The binder covered a broad surface on an OmpA-like domain-containing protein from bacteria, running from a helix across neighbouring strands to the tail of the chain. The binder itself was a 70-residue miniprotein with two helices. Every structure and every change in binding described here was computed, not measured.

Target sequence: MRKALFLTLSLASLAFAPGAMAAGVAGMAAVSYGEPVLTAVSVSFPDSSTTFRPDASTAELLAEAKGATIIYVSGRTSTLRPSASDEALALRRALSARQYLIARGVSPLKIMVNFASAADFVADNSTPEGRYENQRVDIEVIYVPTY

Starting binder: MTKEEIRVLLEMLEKRFEEDLEELEYFERKQAENGGPNEDIEEIISFLKSQLERLEEMIEVYKDKLKELQ

In silico complex, binder last:
Amino acid sequence: MRKALFLTLSLASLAFAPGAMAAGVAGMAAVSYGEPVLTAVSVSFPDSSTTFRPDASTAELLAEAKGATIIYVSGRTSTLRPSASDEALALRRALSARQYLIARGVSPLKIMVNFASAADFVADNSTPEGRYENQRVDIEVIYVPTY
Amino acid sequence: MTKEEIRVLLEMLEKRFEEDLEELEYFERKQAENGGPNEDIEEIISFLKSQLERLEEMIEVYKDKLKELQ
């Protein structure tokens, strides 16, 4: 069983005050000392496509990625069973996103890729709309502030 | 970077390294079981070896930085 690695957001678990939980890690980036800031985006692919095409708002968020400590890029498919060809498809999707980031000045050493076919579904894979959401790249931009 | 930030980064990089090594071993087995070349498996193996090399380089750099701060 291969797993998509999800990075934990913070080494120091926070006791959230009631009513402030929605402003958690992302809202604390400007005011917190030493806590990671996570920006997460997903970009779907048409069937069999490996061309990474973020929309304008996603592209704007990714333009800030040059300053990241580490970026995780995770390629996925909506296929039913793992297979070598579907694993390669997931990899190629992640590599397309990686190349997009490199072209925008992100150090290749900061980009970690993982991939899996037929795994980590985020939507109902029995519907066309859900499969479209599942065949995607997830990008997690992680910045550990130095204060 | 502080010592603690370096330790967090090293933990993340070392975990990725271990997972990529496990994946490489898995696909190398699949290649051997295939009885001949498979372009998809070859691409995956080539990528994993390349990423493992980059991870080794980064881990070494940050271990050295941590040592200098101690």

The target's helix presented Ala84, Ala88, Leu91 and Leu95 alongside the charged Glu87, Arg92 and Arg98. Its strands offered a largely hydrophobic patch of Ile70, Tyr72, Met112, Val113 and Phe115, with Leu109 close by and Val144 out on the tail. The binder's first helix lay over the strands and tail, while its second ran along the target's helix towards Leu109. Each round made one or more swaps in the best design so far.

## Round 1: position 4

With p.Glu4Gln, predicted binding was unchanged. Neither side chain made steady contact with the target from this spot in the first helix, so removing the charge had little to act on. The binder's Met12 picked up the target's Ile142, but the starting design stayed in place.

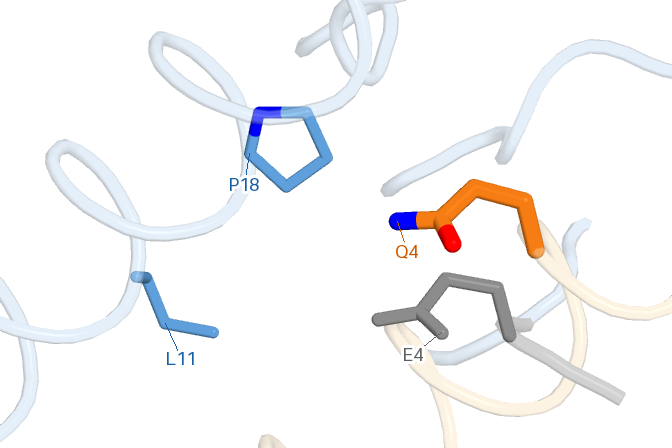
The p.Glu4Gln swap near target Leu11 and Pro18, with the old side chain gray, the new one orange and target residues blue. Each close-up shows one of several predicted models, with close polar atoms joined by dashes; the discussion ignores those that don't recur across predictions.

## Round 2: position 5

The design with p.Glu5Asn was predicted to bind more tightly and became the best design so far. Glutamate had rested against the target's Val144 and Thr146. Asparagine kept the Val144 contact and hydrogen-bonded to the backbone of the target's Gly34. Nearby, the binder's Met1 formed a backbone hydrogen bond with Thr146, and its Leu9 reached Val144. A shorter, neutral side chain may have sat more easily against the tail, where glutamate had no salt-bridge partner.

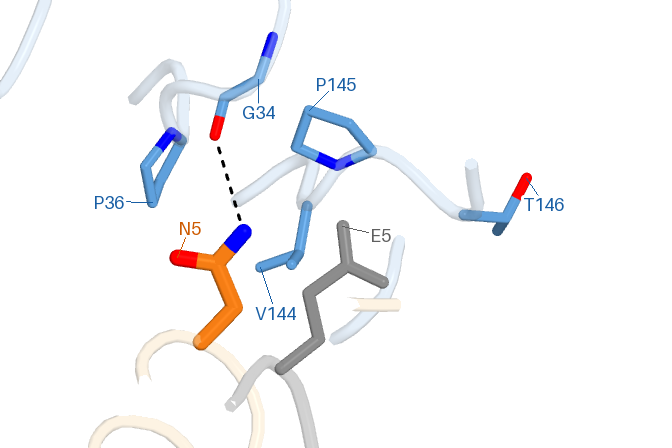
The p.Glu5Asn swap with target Gly34, Val144 and Thr146.

## Round 3: position 54

Reversing a charge in the second helix with p.Arg54Asp left predicted binding about the same. Arginine had packed on the target's Leu109 while sitting close to the like-charged Arg98. Aspartate kept the packing and removed that pairing, though it formed no salt bridge. Relieving the apparent repulsion was evidently not enough, and the swap was dropped.

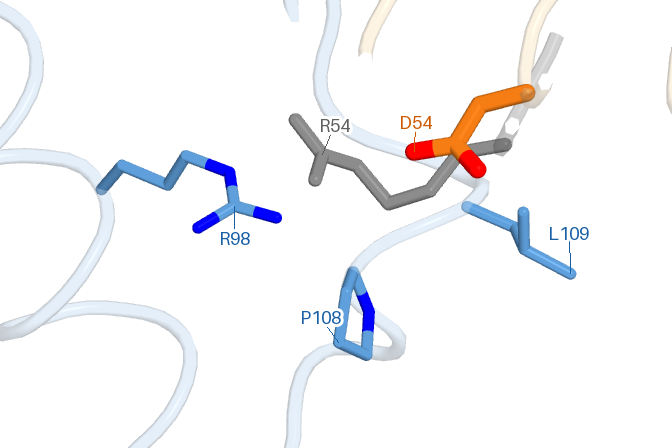
The p.Arg54Asp swap with target Arg98, Pro108 and Leu109.

## Round 4: positions 16, 54 and 57

Together, p.Arg16Glu, p.Arg54Glu and p.Glu57Asn came out behind in the prediction. The binder's residue 16 traded packing on the target's Met112 for a salt bridge with Arg2. Its Glu54 only grazed the target's Leu109, and Asn57 lost the hold that glutamate had on that leucine. The whole binder shifted, bringing its Phe47 onto the target's Phe115 and its Met58 onto Met112. A looser grip around Leu109 may have contributed, but no single swap could be blamed, and all three were discarded.

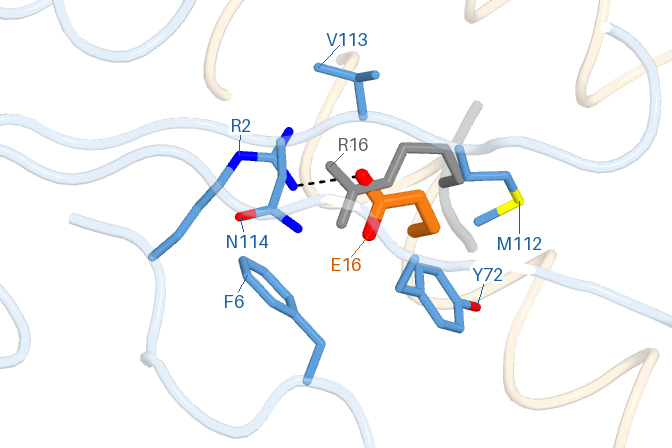
The p.Arg16Glu swap with target Arg2, Tyr72 and Met112.

## Round 5: positions 9, 54 and 58

Predicted binding was improved by p.Leu9Val, p.Arg54Glu and p.Met58Tyr, and this became the best design so far. In the first helix, the smaller Val9 kept the target's Thr69 and Val144 but let go of Ile70, which the binder's Met12 now touched. The binder's Glu54 formed a salt bridge with the target's Arg98 while still packing on Leu109.

At position 58, methionine had touched only Leu109. Tyrosine spread across the target's Leu109, Lys110 and Met112 and hydrogen-bonded to the backbone of Thr69. A broad ring with a polar tip plausibly suits a greasy patch bordered by exposed backbone, although the gain belonged to the three swaps as a set.

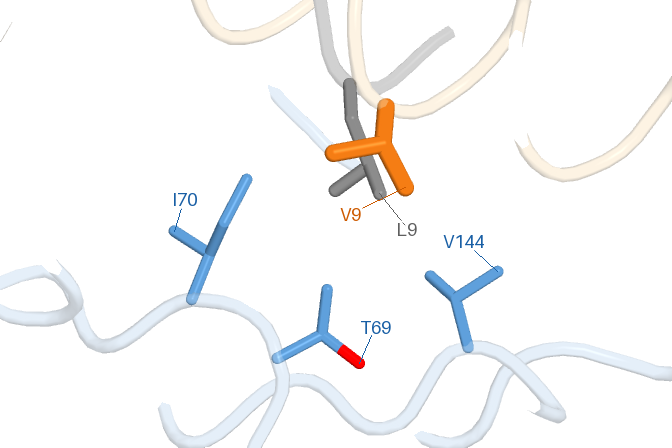
The p.Leu9Val swap with target Thr69, Ile70 and Val144.

## Round 6: positions 17, 28 and 43

The combination of p.Phe17Tyr, p.Glu28Gln and p.Glu43Phe scored level with the best design so far and was not kept. Binder positions 17 and 28 had no steady target contact before or after. In the second helix, Phe43 gave up glutamate's salt bridge with the target's Arg92 and lay across Ala88, Leu91, Arg92 and Leu95, perhaps an even trade of charge pairing for hydrophobic contact.

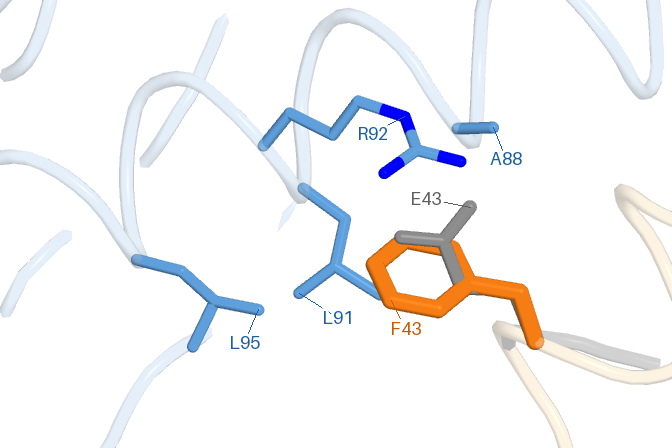
The p.Glu43Phe swap with target Ala88, Leu91, Arg92 and Leu95.

## Round 7: position 1

At the binder's N-terminus, p.Met1Ile made no difference to predicted binding. Methionine had only brushed the target's Val144, Pro145 and Thr146, and isoleucine made no lasting contact. There was probably little to lose at this loose end, and methionine stayed.

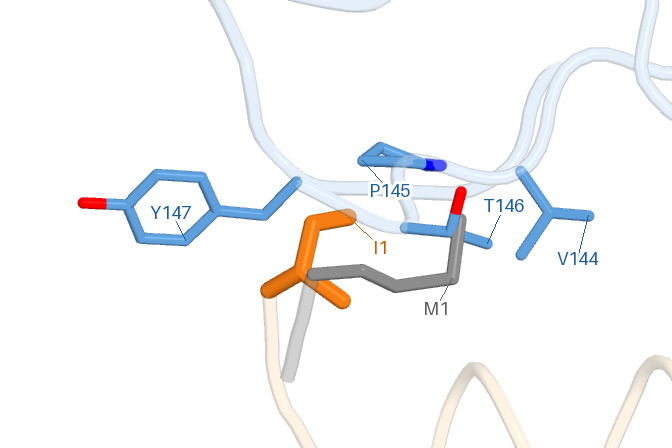
The p.Met1Ile swap with target Val144, Pro145 and Thr146.

## Round 8: position 12

The p.Met12Leu variant was expected to be neither a stronger nor a weaker binder. From the first helix, the flexible methionine had reached the target's Leu14, Ile70, Tyr72 and Ile142, whereas the branched leucine touched only Ile70. Those extra contacts seemed to add little, though methionine was retained.

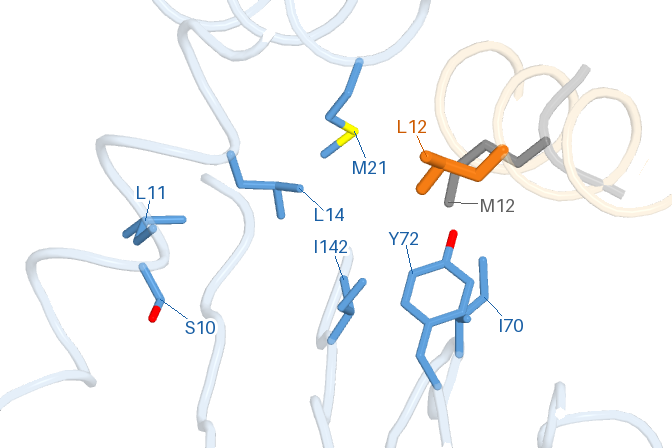
The p.Met12Leu swap with target Leu14, Ile70, Tyr72 and Ile142.

## Round 9: position 44

Predicted binding held steady with p.Ile44Met. Isoleucine in the second helix had packed on the target's Glu87, Ala88 and Phe115, and the longer methionine added Ala84 and Leu91. The binder's Leu48 also reached Phe115, while its Asp40 lost Ala84. Either hydrophobic side chain apparently filled this spot adequately, and the swap was set aside.

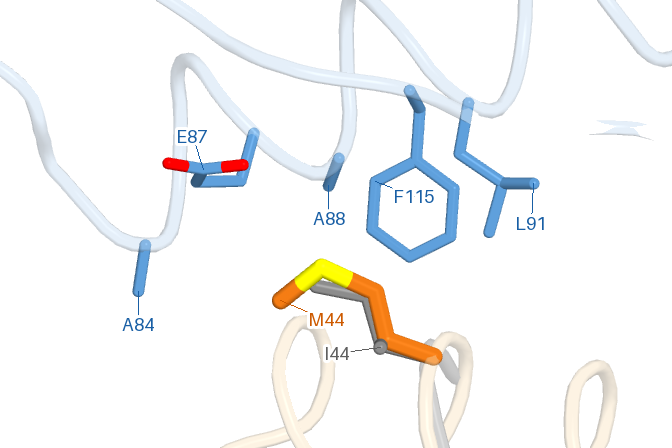
The p.Ile44Met swap with target Ala84, Glu87, Ala88, Leu91 and Phe115.

## Round 10: position 43

Tried alone, p.Glu43Phe came out even in the prediction. The ring again replaced the salt bridge to the target's Arg92 with packing on Ala88, Leu91, Arg92 and Leu95. An arginine flanked by leucines offers both a charge and a greasy surface, which may explain why such different residues served equally well. Glutamate remained.

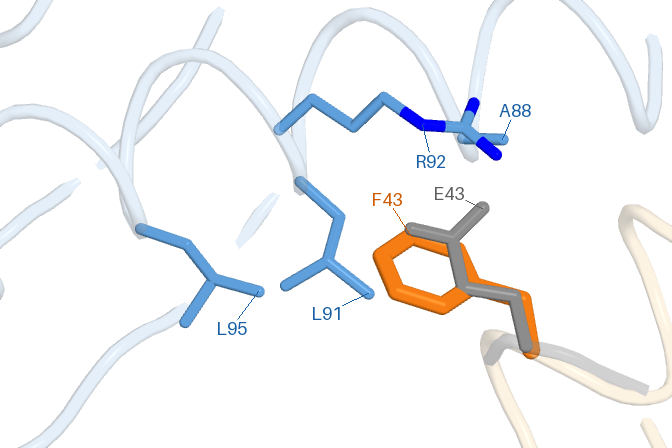
The p.Glu43Phe swap beside target Arg92, Leu91 and Leu95.

## Round 11: positions 19, 27 and 43

Combining p.Glu19Lys, p.Phe27Tyr and p.Glu43Phe also left predicted binding unchanged. The binder's residue 19 left the target's Phe6 and just grazed Asn114. Its Tyr27 kept phenylalanine's packing on the target's Glu87 and Phe115 and added a hydrogen bond to Glu87, while Phe43 lay on the target's helix as before. Elsewhere, the binder's Arg16 lost Tyr72 and its Ile44 lost Ala88. Gains and losses may have cancelled, and nothing was carried forward.

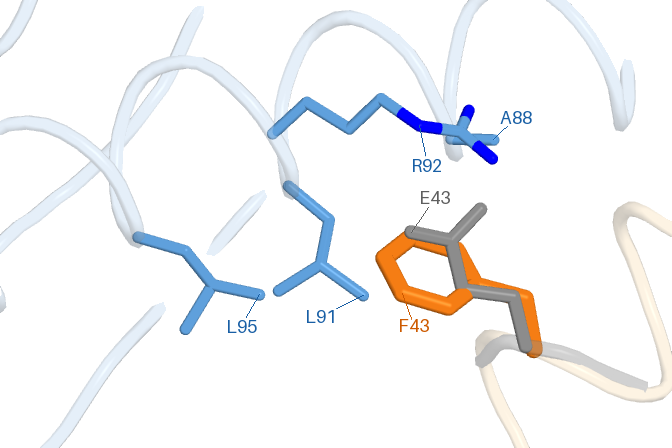
The p.Glu43Phe swap against target Ala88, Leu91, Arg92 and Leu95.

## Round 12: positions 12, 16 and 27

A design carrying p.Met12Leu, p.Arg16Gln and p.Phe27Tyr scored neither above nor below the best design so far. The binder's Leu12 again held only the target's Ile70. Its Gln16 kept Met112, lost Tyr72 and hydrogen-bonded to Asn114, while Tyr27 hydrogen-bonded to Glu87 and stayed on Phe115. The binder's Tyr58 slipped off Met112. The new hydrogen bonds came with thinner packing, and the set was not adopted.

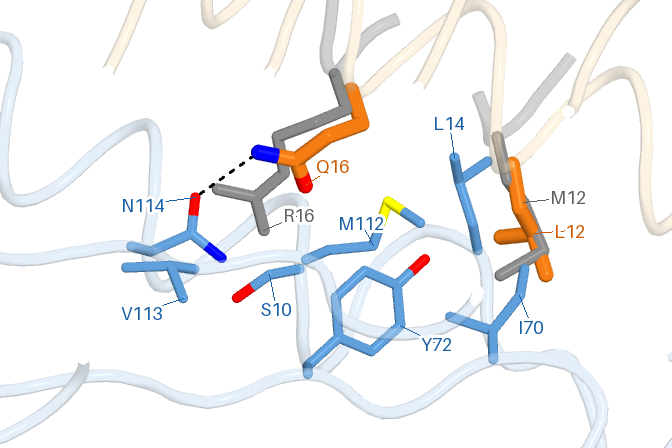
The p.Met12Leu and p.Arg16Gln swaps with target Ile70, Tyr72, Met112 and Asn114.

## Round 13: position 15

The conservative p.Lys15Arg swap did not move predicted binding. Lysine in the first helix had leaned on the target's Leu9, and arginine found no steady partner. That contact looked dispensable, though lysine stayed.

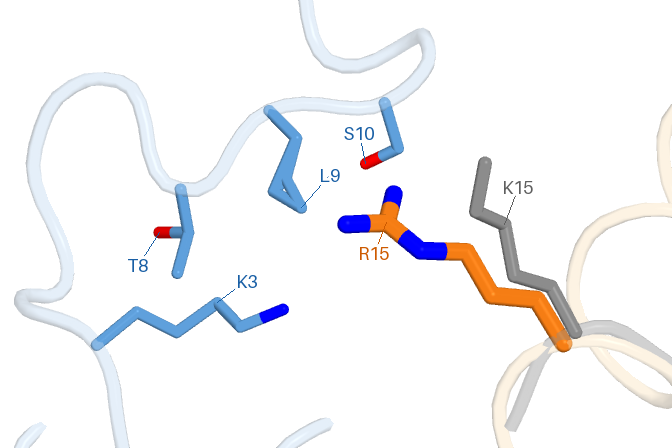
The p.Lys15Arg swap near target Thr8, Leu9 and Ser10.

## Round 14: position 40

With p.Asp40Glu, the design was predicted to bind about as tightly as before. Both acids packed on the target's Ala84, Ser85 and Ala88, but the longer glutamate lost the salt bridge to Arg92. The binder's Glu43 also lost its packing on Arg92, and its Ile44 came off Ala88. The contacts did not explain why these losses cost nothing. Aspartate was kept.

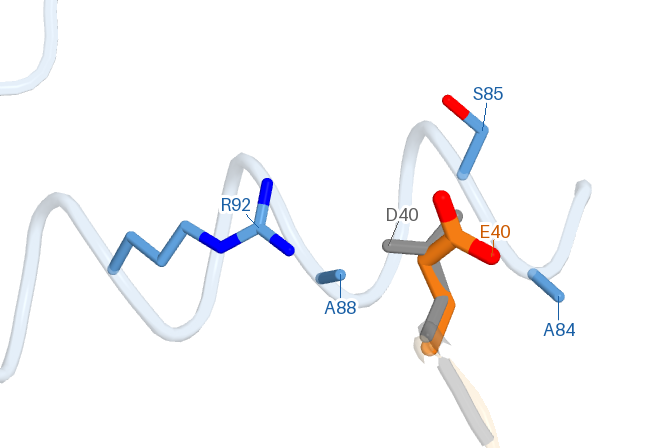
The p.Asp40Glu swap with target Ala84, Ser85, Ala88 and Arg92.

## Round 15: position 19

Introducing an aromatic ring with p.Glu19Phe brought no change in predicted binding. Old and new side chains both rested on the target's Phe6. Pairing two rings might have looked attractive, but this contact near the target's N-terminus seemed to count for little, and the swap was dropped.

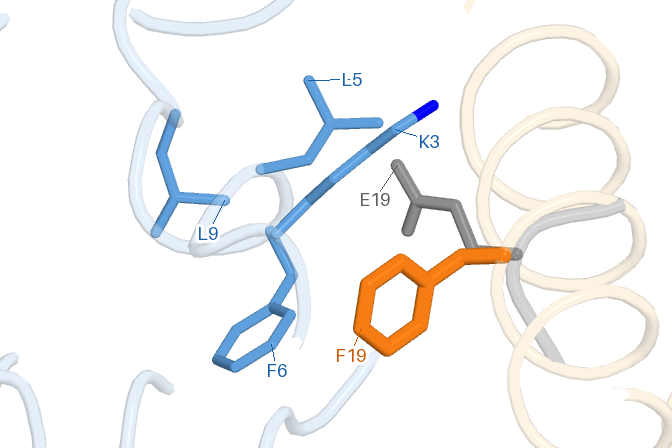
The p.Glu19Phe swap with target Leu5, Phe6 and Leu9.

## Round 16: position 54

The p.Glu54Gln variant tied with the best design so far in the prediction. Glutamine replaced the salt bridge to the target's Arg98 with a hydrogen bond, bonded to the backbone of Pro108 and Ile111, and packed on Pro108 as well as Leu109. A negative charge was apparently not required here, but glutamate stayed.

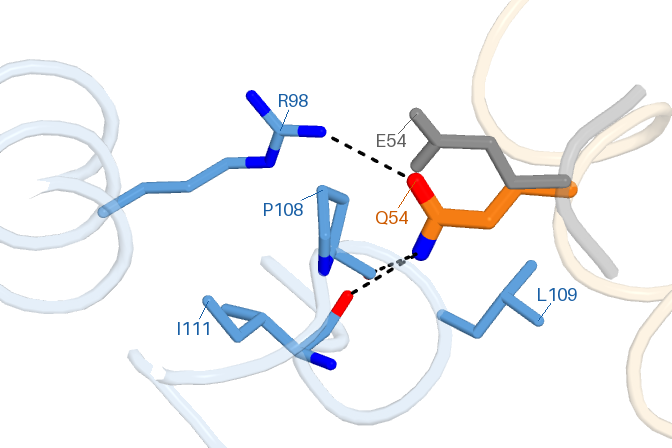
The p.Glu54Gln swap with target Arg98, Pro108, Leu109 and Ile111.

## Round 17: positions 15, 19 and 54

Predicted binding was much the same after p.Lys15Glu, p.Glu19Lys and p.Glu54Ser. Binder residues 15 and 19 lost the target's Leu9 and Phe6, respectively. The small Ser54 gave up the Arg98 salt bridge and scarcely reached Pro108 and Leu109, and the binder's Arg16 lost Tyr72. Shedding all this without a penalty suggested that none of these contacts was central. The set was not kept.

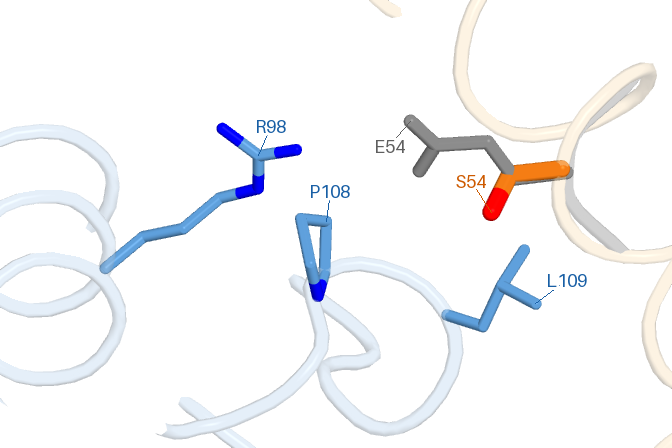
The p.Glu54Ser swap with target Arg98, Pro108 and Leu109.

## Round 18: position 54

On its own, p.Glu54Asn came out level in the prediction and was set aside. Asparagine packed on the target's Leu109 with no bond to Arg98, so nothing visibly replaced the salt bridge. This suggested that the gain in round 5 owed more to Val9, Tyr58 or both, though neither was tested alone.

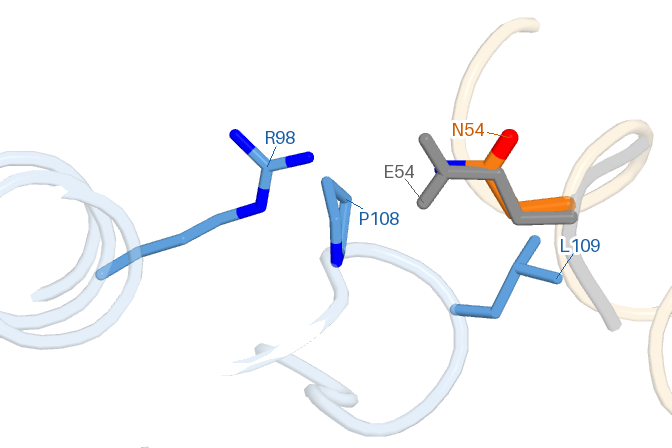
The p.Glu54Asn swap with target Arg98, Pro108 and Leu109.

## Round 19: position 5

The p.Asn5Ile swap left predicted binding unchanged and was not kept. In the best design so far, asparagine packed on the target's Val144 and hydrogen-bonded to the backbone of Pro145. Isoleucine kept only the packing, and the binder's Arg16 lost Tyr72. The gain in round 2 may therefore have come more from removing glutamate than from adding a hydrogen bond.

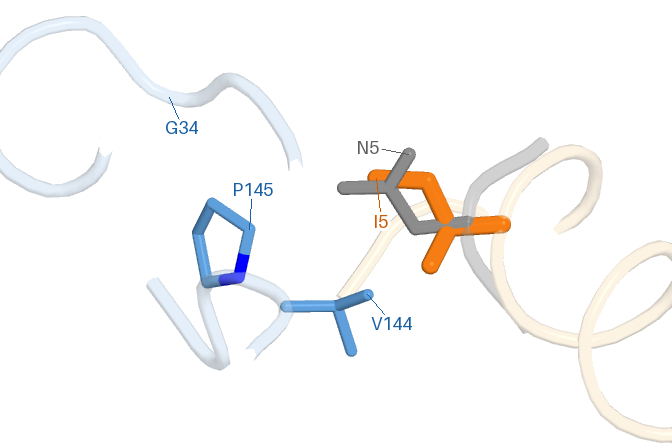
The p.Asn5Ile swap with target Gly34, Val144 and Pro145.

## The final design

The best design overall came from round 5 and carried p.Glu5Asn, p.Leu9Val, p.Arg54Glu and p.Met58Tyr. It was predicted to bind far more tightly than the starting design, and its interface was modelled with confidence.

Final binder: MTKENIRVVLEMLEKRFEEDLEELEYFERKQAENGGPNEDIEEIISFLKSQLEELEEYIEVYKDKLKELQ

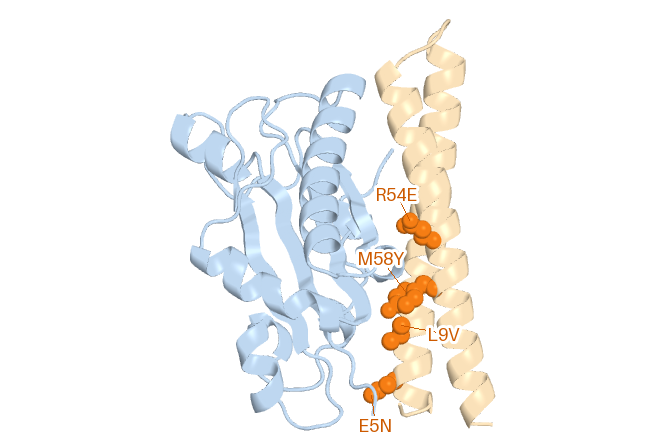
The whole final complex, with the target pale blue, the binder pale orange and the side chains that differ from the start as orange spheres.

## What this target wanted

The predictions favored a largely hydrophobic interface with a few polar links to the target's backbone. The binder's Met12, Leu13 and Leu55 covered the patch around the target's Ile70 and Met112, its Phe27 and Ile44 met Phe115, and its Phe47 lay on Leu91, Leu95 and Val113, with Gln51 bonding to the Val113 backbone. Leucine at 12, tyrosine at 27 and methionine at 44 were tolerated. Positions 13, 47, 51 and 55 were never varied, so their importance was inferred from contacts alone.

The predicted gains came with a neutral residue at binder position 5, against the target's Val144, and with the set that put a compact valine at 9 and a tyrosine at 58, bridging Leu109, Met112 and the Thr69 backbone. Salt bridges seemed to matter less. Position 43 accepted glutamate or phenylalanine, position 40 either acid, and position 54 a range of acidic or neutral polar residues, while positions 1, 4, 15 and 19 offered little leverage.

The predictions argued against glutamate at position 5, and against combining glutamates at 16 and 54 with asparagine at 57, which shifted the binder and loosened its contact with the target's Leu109. They also gave no reason to chase extra contacts for their own sake, since added packing or hydrogen bonds often left predicted binding where it had been.